The target was a bacterial WG repeat-containing protein.

Target sequence: MLNEITLIMAKKDDLWGVINLKGETVVNFEFKEVTVHEDFDLIQVENESGVGFYDTNGKKLVPCSYKDSKRPFGYNHIPVLNEFWGLIDRNGNYIIKDNYLDIEGFINRNMIFLKNVEKKWGAVNVNLNLIIPFVYDDIRIVW

Starting minibinder: MKKYIEKDGALDFEYDEDLEYISATNSDNIPLVLNPDGQLAILFADDKISDEEFDEIAAKGRELLKELQ

Backbone model:
């Protein structure tokens, strides 16, 4: 129903926010950076405390606390960095604990690529079933 | 589960019905995975794969995915 809503990233007084096509504020102008992932119903925000997430209706999903993130791998698959990379859902619950040096994933697919602390790449599904053993030094992905 | 499909040159191709991807390995055990959306990953150990080899393997994998659907 709401897939037709188009969001506009906007900056006011050197702070970023998000407005809709009617000019209504969806995310307040209080962030040093915002990134809209409308295809995943996510708005990434960043303040002094770190990276957090809203939905495209302006509901706060995850408070700002992470050091970094990447493009989501799906509606409910959000890569986040603290000391290490992990994967969270839209409620901020870890699907994959933050134990990895790096993370990548297929978009809207059940395959997550992880670099472990031994600097080896492998792949798992979101239930942590092993798909590719952690024995590879590098990875090349095309989406 | 994984099913062996065929050997094409030095490559062994398998299809995973549950995860919907084709995997390919050559004699150097370089896994390549490809799904029906055309997303592709190669994992490798110090060995490099040329862009041409990458494209040829991906093209074969896409062909096999099409035949399985």
């Amino acid at each position: 129903m709401l897939n037709e809503i188009t969001l506009i990233m906007a900056k006011k007084d050197d702070l970023w926010g998000v407005i809709n096509l009617k000019g209504e504020t969806v995310v307040n102008f209080e962030f040093k950076e915002v990134t809209v992932h409308e295809d995943f119903d996510l708005i990434q925000v960043e303040n002094e405390s770190g990276v957090g997430f809203y939905d495209t209706n302006g509901k706060k999903l995850v408070p700002c606390s992470y050091k970094d993130s990447k493009r989501p791998f799906g509606y409910n698959h959000i890569p986040v960095l603290n000391e290490f990379w992990g994967l969270i859902d839209r409620n901020g619950n870890y699907i994959i604990k933050d134990n990895y040096l790096d993370i990548e994933g297929f978009i809207n697919r059940n395959m997550i690529f992880l670099k472990n602390v031994e600097k080896k790449w492998g792949a798992v599904n979101v239930n942590l079933n092993l798909i590719i053993p952690f024995v590879y030094d590098d990875i090349r992905i095309v989406w | 589960m994984k099913k062996y499909i065929e050997k094409d040159g030095a490559l062994d191709f398998e299809y995973d019905e549950d995860l919907e991807y084709i995997s390919a390995t050559n004699s150097d055990n370089i896994p390549l995975v490809l799904n029906p959306d055309g997303q592709l990953a190669i994992l490798f150990a110090d060995d490099k794969i040329s862009d041409e080899e990458f494209d040829e393997i991906a093209a074969k994998g896409r062909e096999l995915l099409k035949e399985l659907q």

Every structure and binding outcome described here was computed rather than measured.

The first trial made the edits Y21F/N35D/L40K. In the binder, Tyr21 had rested against target Met111 and Ile131, Asn35 against target Arg109, and Lys's predecessor at position 40, leucine, had shared a backbone hydrogen bond with target Val142. The modelled interaction got weaker. No reliable binding pose emerged, leaving the cause unclear, and the starting design remained the parent sequence for further edits.

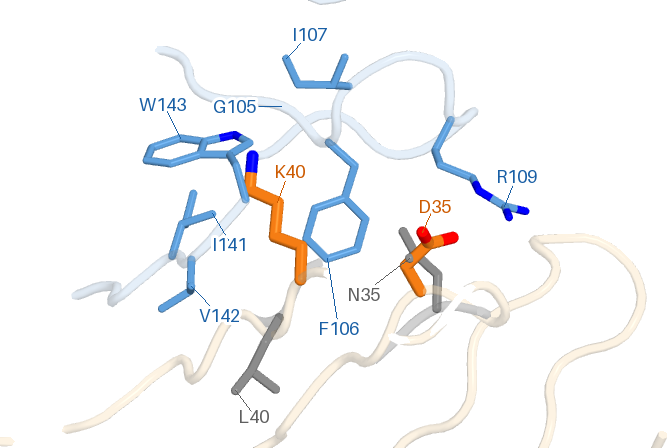
L40K and N35D laid onto the earlier pose near target Arg109 and Val142, with old side chains gray, new ones orange and target residues blue. In every panel, a dashed line is a polar contact in that particular model; the discussion ignores those that don't recur across predictions.

Next came I30L/P31N. Binder Ile30 had made no steady contact, while Pro31 had leaned on target Tyr136. The modelled interface improved greatly, and both edits were kept. Leu30 grazed Tyr136, and Asn31 reached target Ile132 as well as Tyr136. The wider contact may have helped, as may removing proline from a strand, although neither edit was tested alone.

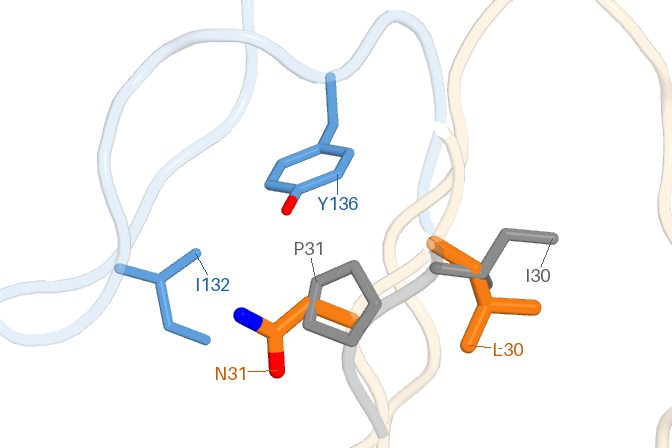
P31N and I30L beside target Ile132 and Tyr136.

N31M/A41E replaced that new asparagine together with binder Ala41, which had sat against target Phe106 and Phe113. The variant was a far poorer predicted binder and could not be placed with confidence. Forcing a charged glutamate against two aromatic rings was a plausible cause, though the methionine may have contributed.

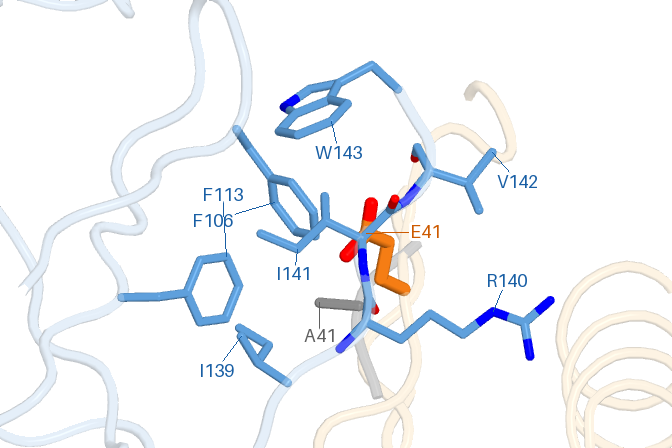
A41E laid onto the earlier pose near target Phe106 and Phe113.

L43A shortened a binder leucine that had nestled among target Phe113, Trp121, Gly122, Ile132, Tyr136 and Ile139. This was predicted to diminish binding sharply. No dependable pose remained, probably because alanine was too small to fill this hydrophobic pocket.

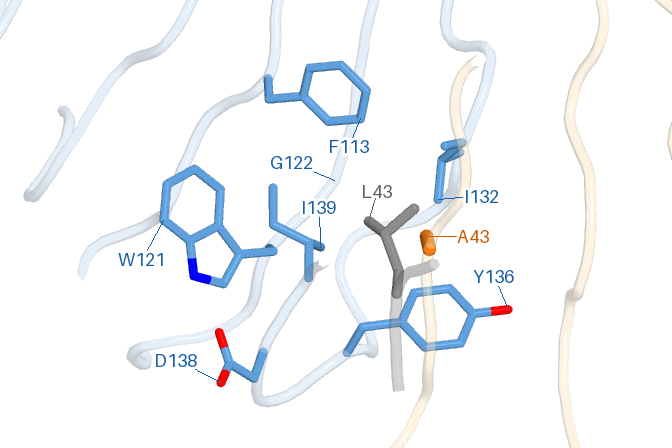
L43A amid target Phe113, Trp121, Ile132, Tyr136 and Ile139.

The fifth trial combined L30Q/F44Y/D46E. Binder Leu30 had brushed target Tyr136, Phe44 had paired with the backbone of target Asp137 and Asp138 while touching Asp138 and Ile139, and Asp46 had hydrogen-bonded through its backbone to Asp137. The modelled interaction got much weaker. Without a trustworthy pose, the contacts could not show which edit was responsible.

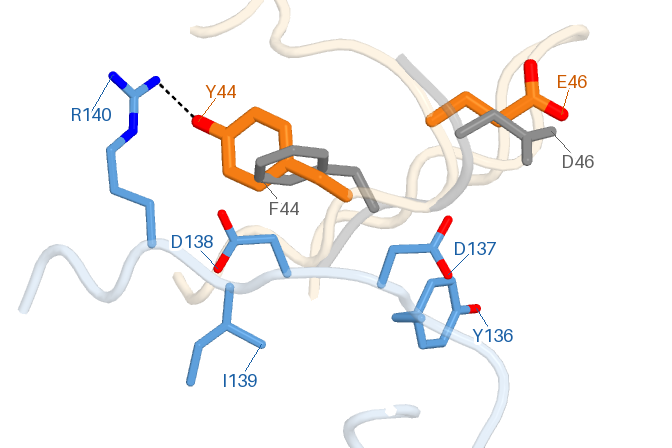
F44Y and D46E near target Asp137, Asp138 and Ile139.

D51S changed an aspartate on the binder's helix that had formed a salt bridge with target Arg140. The result was expected to be a much weaker binder. Its placement was uncertain, suggesting that the charge pair had helped anchor the helix.

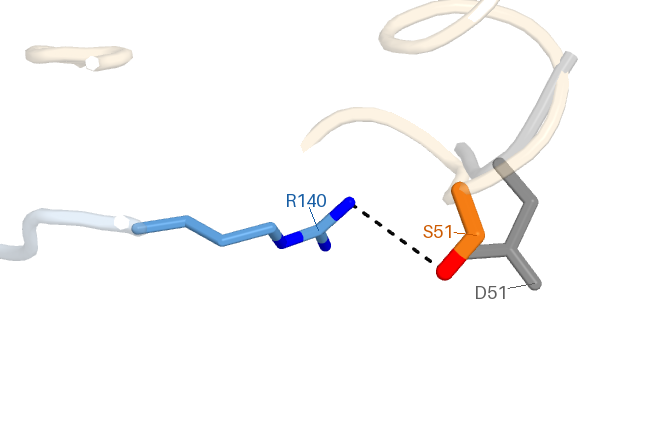
D51S opposite target Arg140.

In A45K, the outgoing binder alanine had only skimmed target Val135, Tyr136 and Asp137. The edit was predicted to boost binding and joined the parent sequence. Lys45 settled against Val135 and Tyr136, and binder Val33 gained contact with target Phe113. Lysine's long hydrocarbon stem probably covered surface that alanine could hardly reach.

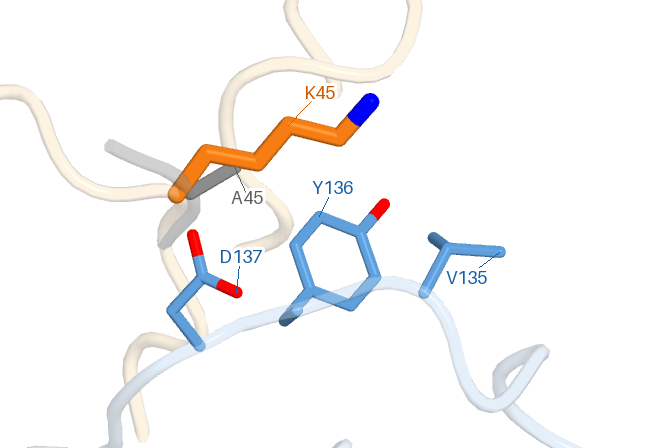
A45K alongside target Val135, Tyr136 and Asp137.

K3Y/D37E altered binder Lys3, which had no steady partner on the target, and Asp37, a loop residue salt-bridged to target Arg109. The modelled interface deteriorated markedly. Yet Tyr3 made no lasting contact, Glu37 kept the bridge, and binder Phe44 gained contact with target Arg140, so the contacts did not explain the loss.

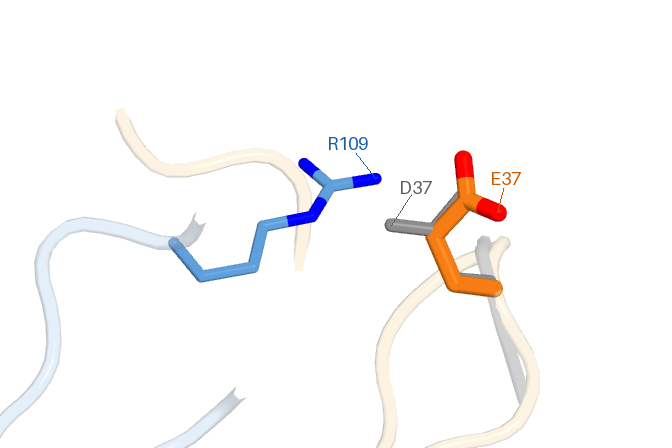
D37E next to target Arg109.

The ninth trial introduced N29K/F44W/S50T. Binder Asn29 had grazed target Tyr136, Phe44 had lain along target Asp137 to Ile139, and Ser50 had lacked steady contact. This was a better predicted binder and became the parent sequence. Trp44 preserved the backbone pairing and packing and also reached target Arg140, while contacts at the other two positions were unchanged. The larger ring may have helped, but its effect was not isolated.

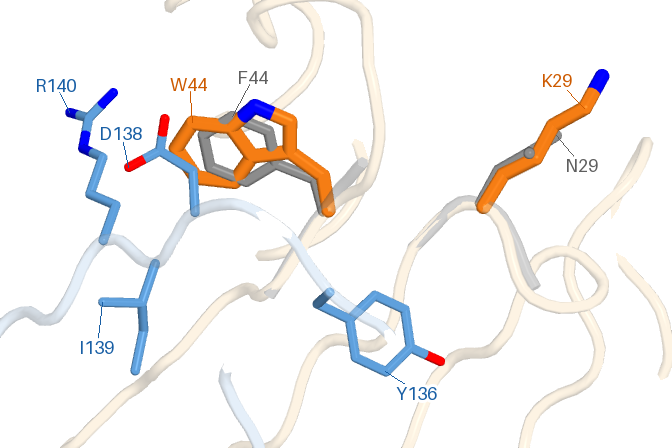
F44W and N29K with target Tyr136, Asp138, Ile139 and Arg140.

K29L/D37E revisited binder Lys29, lightly touching target Tyr136, and Asp37, paired with target Arg109. The modelled interaction got weaker, although both contacts survived. Both variants carrying Glu37 had now lost ground, hinting that the shorter aspartate fitted better, but each had included another edit.

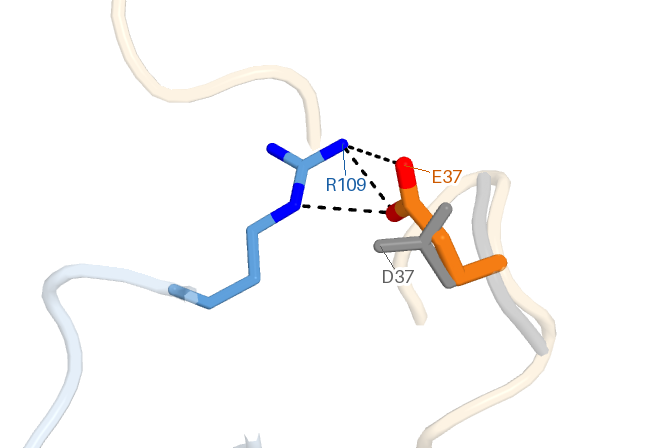
D37E facing target Arg109.

K29H then changed only the binder lysine at the fringe of target Tyr136. Predicted binding diminished steeply, and no convincing pose was found. So faint a contact hardly explained this, though lysine's charge or flexibility may have mattered.

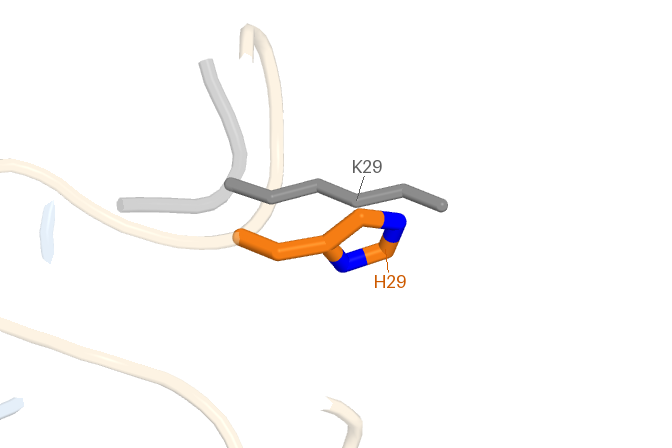
K29H laid onto the earlier pose, with no target residue close enough to draw.

With E20L/L30E, the residues replaced were binder Glu20, salt-bridged to target Arg109, and Leu30, at the edge of target Tyr136. A far poorer predicted binder resulted. Leu20 touched Arg109 without pairing charges, and Glu30 still grazed Tyr136. Binder Ile42 and Leu43 lost their packing against target Arg140 and Gly122, respectively. The missing salt bridge was a likely contributor.

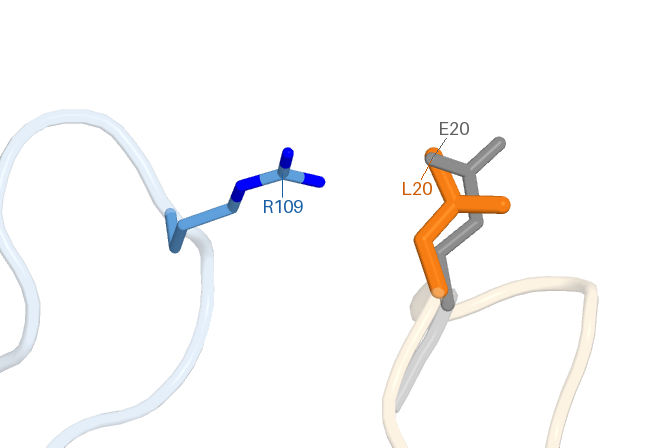
E20L beside target Arg109.

D51L put leucine in place of the binder aspartate paired with target Arg140. The modelled interface deteriorated severely. Leu51 scarcely reached Arg140, binder Val33 lost target Ile132, and binder Leu43 lost target Gly122. Since neither polar serine nor hydrophobic leucine could substitute, this position probably needed the negative charge.

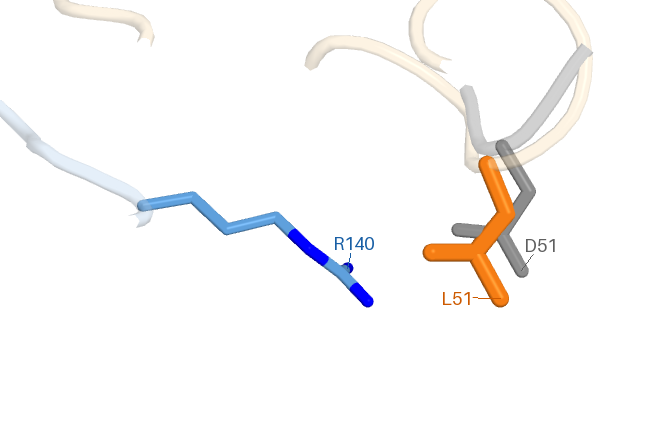
D51L near target Arg140.

I42F enlarged a binder strand residue that had met target Arg140 through both backbone hydrogen bonding and packing. The variant was expected to be a far weaker binder. It had no reliable pose, perhaps because the bulky ring disturbed a strand pairing that suited the beta-branched isoleucine.

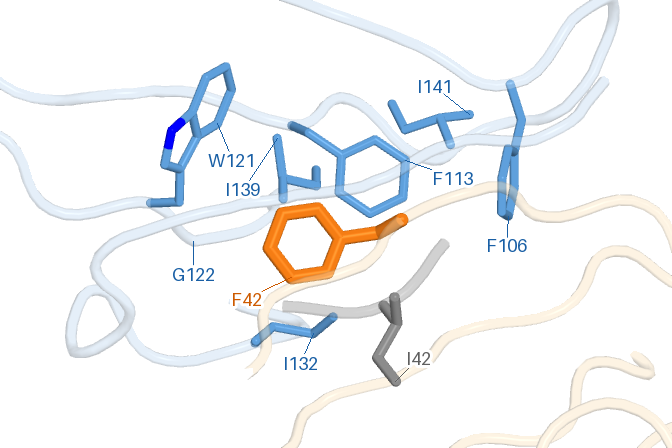
I42F laid onto the earlier pose, with target Phe106, Phe113, Ile139 and Ile141.

The fifteenth trial made N31F/D37R/Q39V. Binder Asn31 had touched target Ile132 and Tyr136, and Asp37 had paired with target Arg109. Binder Gln39 had rested on target Phe106, Ile107 and Trp143 and hydrogen-bonded to the Ile107 backbone. The modelled interaction became far weaker. Phe31 retained its neighbours, but Arg37 had no steady partner and Val39 merely brushed target Val142. Binder Glu20 lost its salt bridge, and Val33 lost target Phe106 and Phe113. Repulsion from Arg109 and loss of the glutamine's contacts may both have contributed.

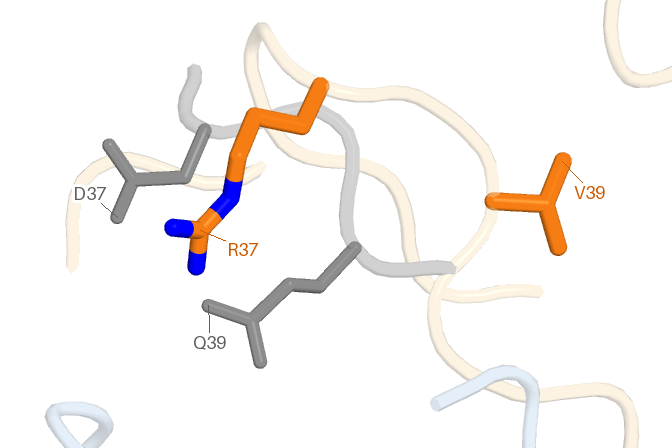
Q39V and D37R, with the old binder laid onto the new pose and no target residue close enough to draw.

E20Y exchanged just the binder glutamate that had bridged to target Arg109. This was predicted to diminish binding greatly. Tyr20 found no stable contact, and binder Ile42 stopped packing against target Arg140. Together with the earlier leucine variant, this pointed to a need for an acidic side chain here.

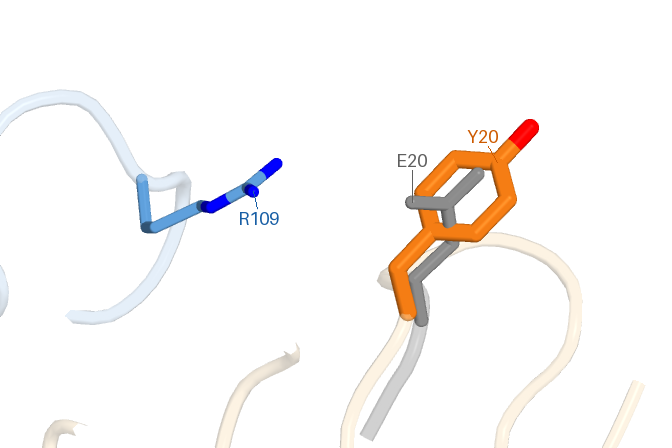
E20Y opposite target Arg109.

L19M swapped a binder loop leucine that had leaned on target Ile131. Predicted binding stayed about the same, and the parent sequence was retained. Met19 still touched Ile131, although binder Lys45 lost target Val135 and Tyr136. Either hydrophobic side chain apparently served at this position.

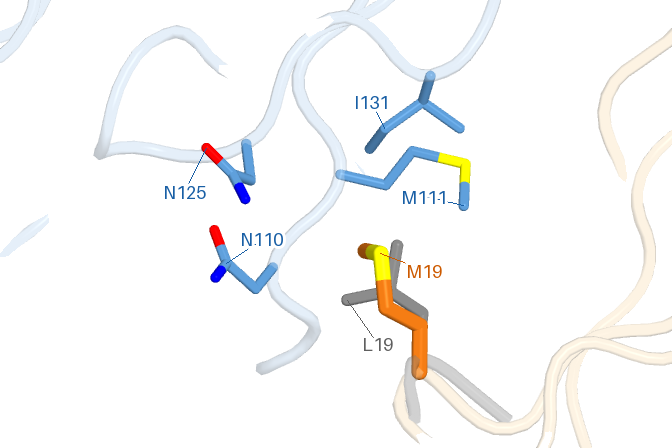
L19M near target Asn110, Met111, Asn125 and Ile131.

Y21L/L43F changed binder Tyr21, which had covered target Met111 and Ile131, and Leu43, in the pocket around target Trp121. The variant was a much poorer predicted binder. Leu21 kept only Met111, while Phe43 retained all the pocket contacts. Binder Ala41 gained target Ile139, but binder Asn31 and Ile42 lost packing against target Ile132 and Arg140, respectively. Reduced coverage at position 21, crowding in the pocket, or both could have been responsible.

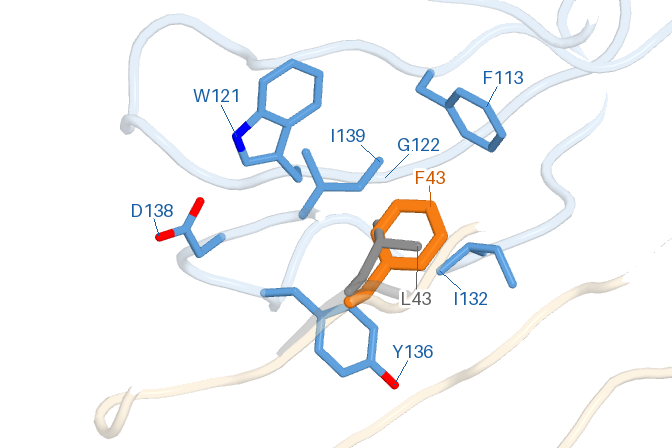
L43F among target Phe113, Trp121, Ile132, Tyr136 and Ile139.

Q39R replaced the binder glutamine lying against target Phe106, Ile107 and Trp143. The modelled interface deteriorated substantially. Arg39 kept those contacts and the hydrogen bond, and binder Leu40 and Ala41 gained packing. However, binder Glu20 lost its bridge to target Arg109, and binder Val33 and Ile42 each lost some packing. An added positive charge near Arg109 may have unsettled the surrounding interface.

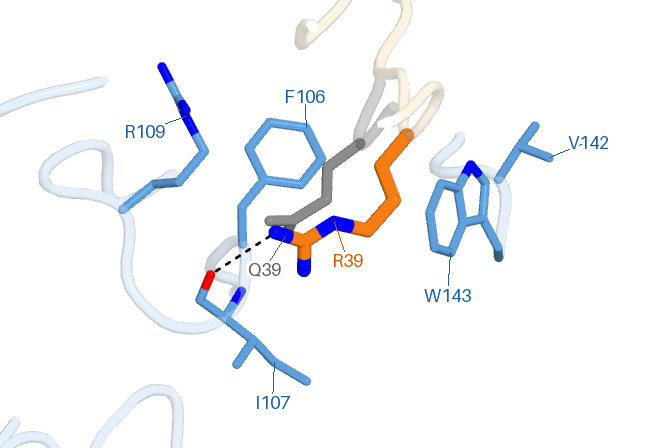
Q39R with target Phe106, Ile107, Arg109 and Trp143.

The best design overall came from the ninth trial and carried N29K/I30L/P31N/F44W/A45K/S50T. It was expected to be a far stronger binder than the start, and its interface was predicted with confidence.

Final sequence: MKKYIEKDGALDFEYDEDLEYISATNSDKLNLVLNPDGQLAILWKDDKITDEEFDEIAAKGRELLKELQ

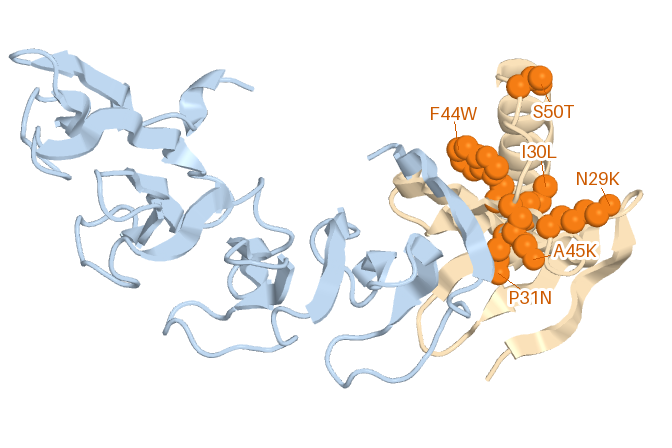
The final complex, with the target pale blue, the binder pale orange and side chains that differ from the start as orange spheres.

The predictions favored a binder strand whose Leu40, Ile42 and Trp44 paired with the target backbone between Asp137 and Val142. Beside this pairing, binder Leu43 filled a hydrophobic pocket, small Ala41 and Val33 lay against target Phe106 and Phe113, and Tyr21 with leucine or methionine at position 19 covered target Ile131. Acidic binder residues were preferred opposite the target's arginines, with Glu20 and Asp37 facing Arg109 and Asp51 facing Arg140, while neutral Gln39 bonded to the target Ile107 backbone.

Predicted gains came around target Tyr136, from binder Lys45 alone and from combinations containing Asn31 or Trp44. Single edits argued against shrinking binder Leu43 to alanine, removing the charge of Glu20 or Asp51, or placing phenylalanine at 42, histidine at 29 or arginine at 39. Less certainly, combined edits argued against a charge at 41, a larger ring at 43 and either replacement tried for Asp37.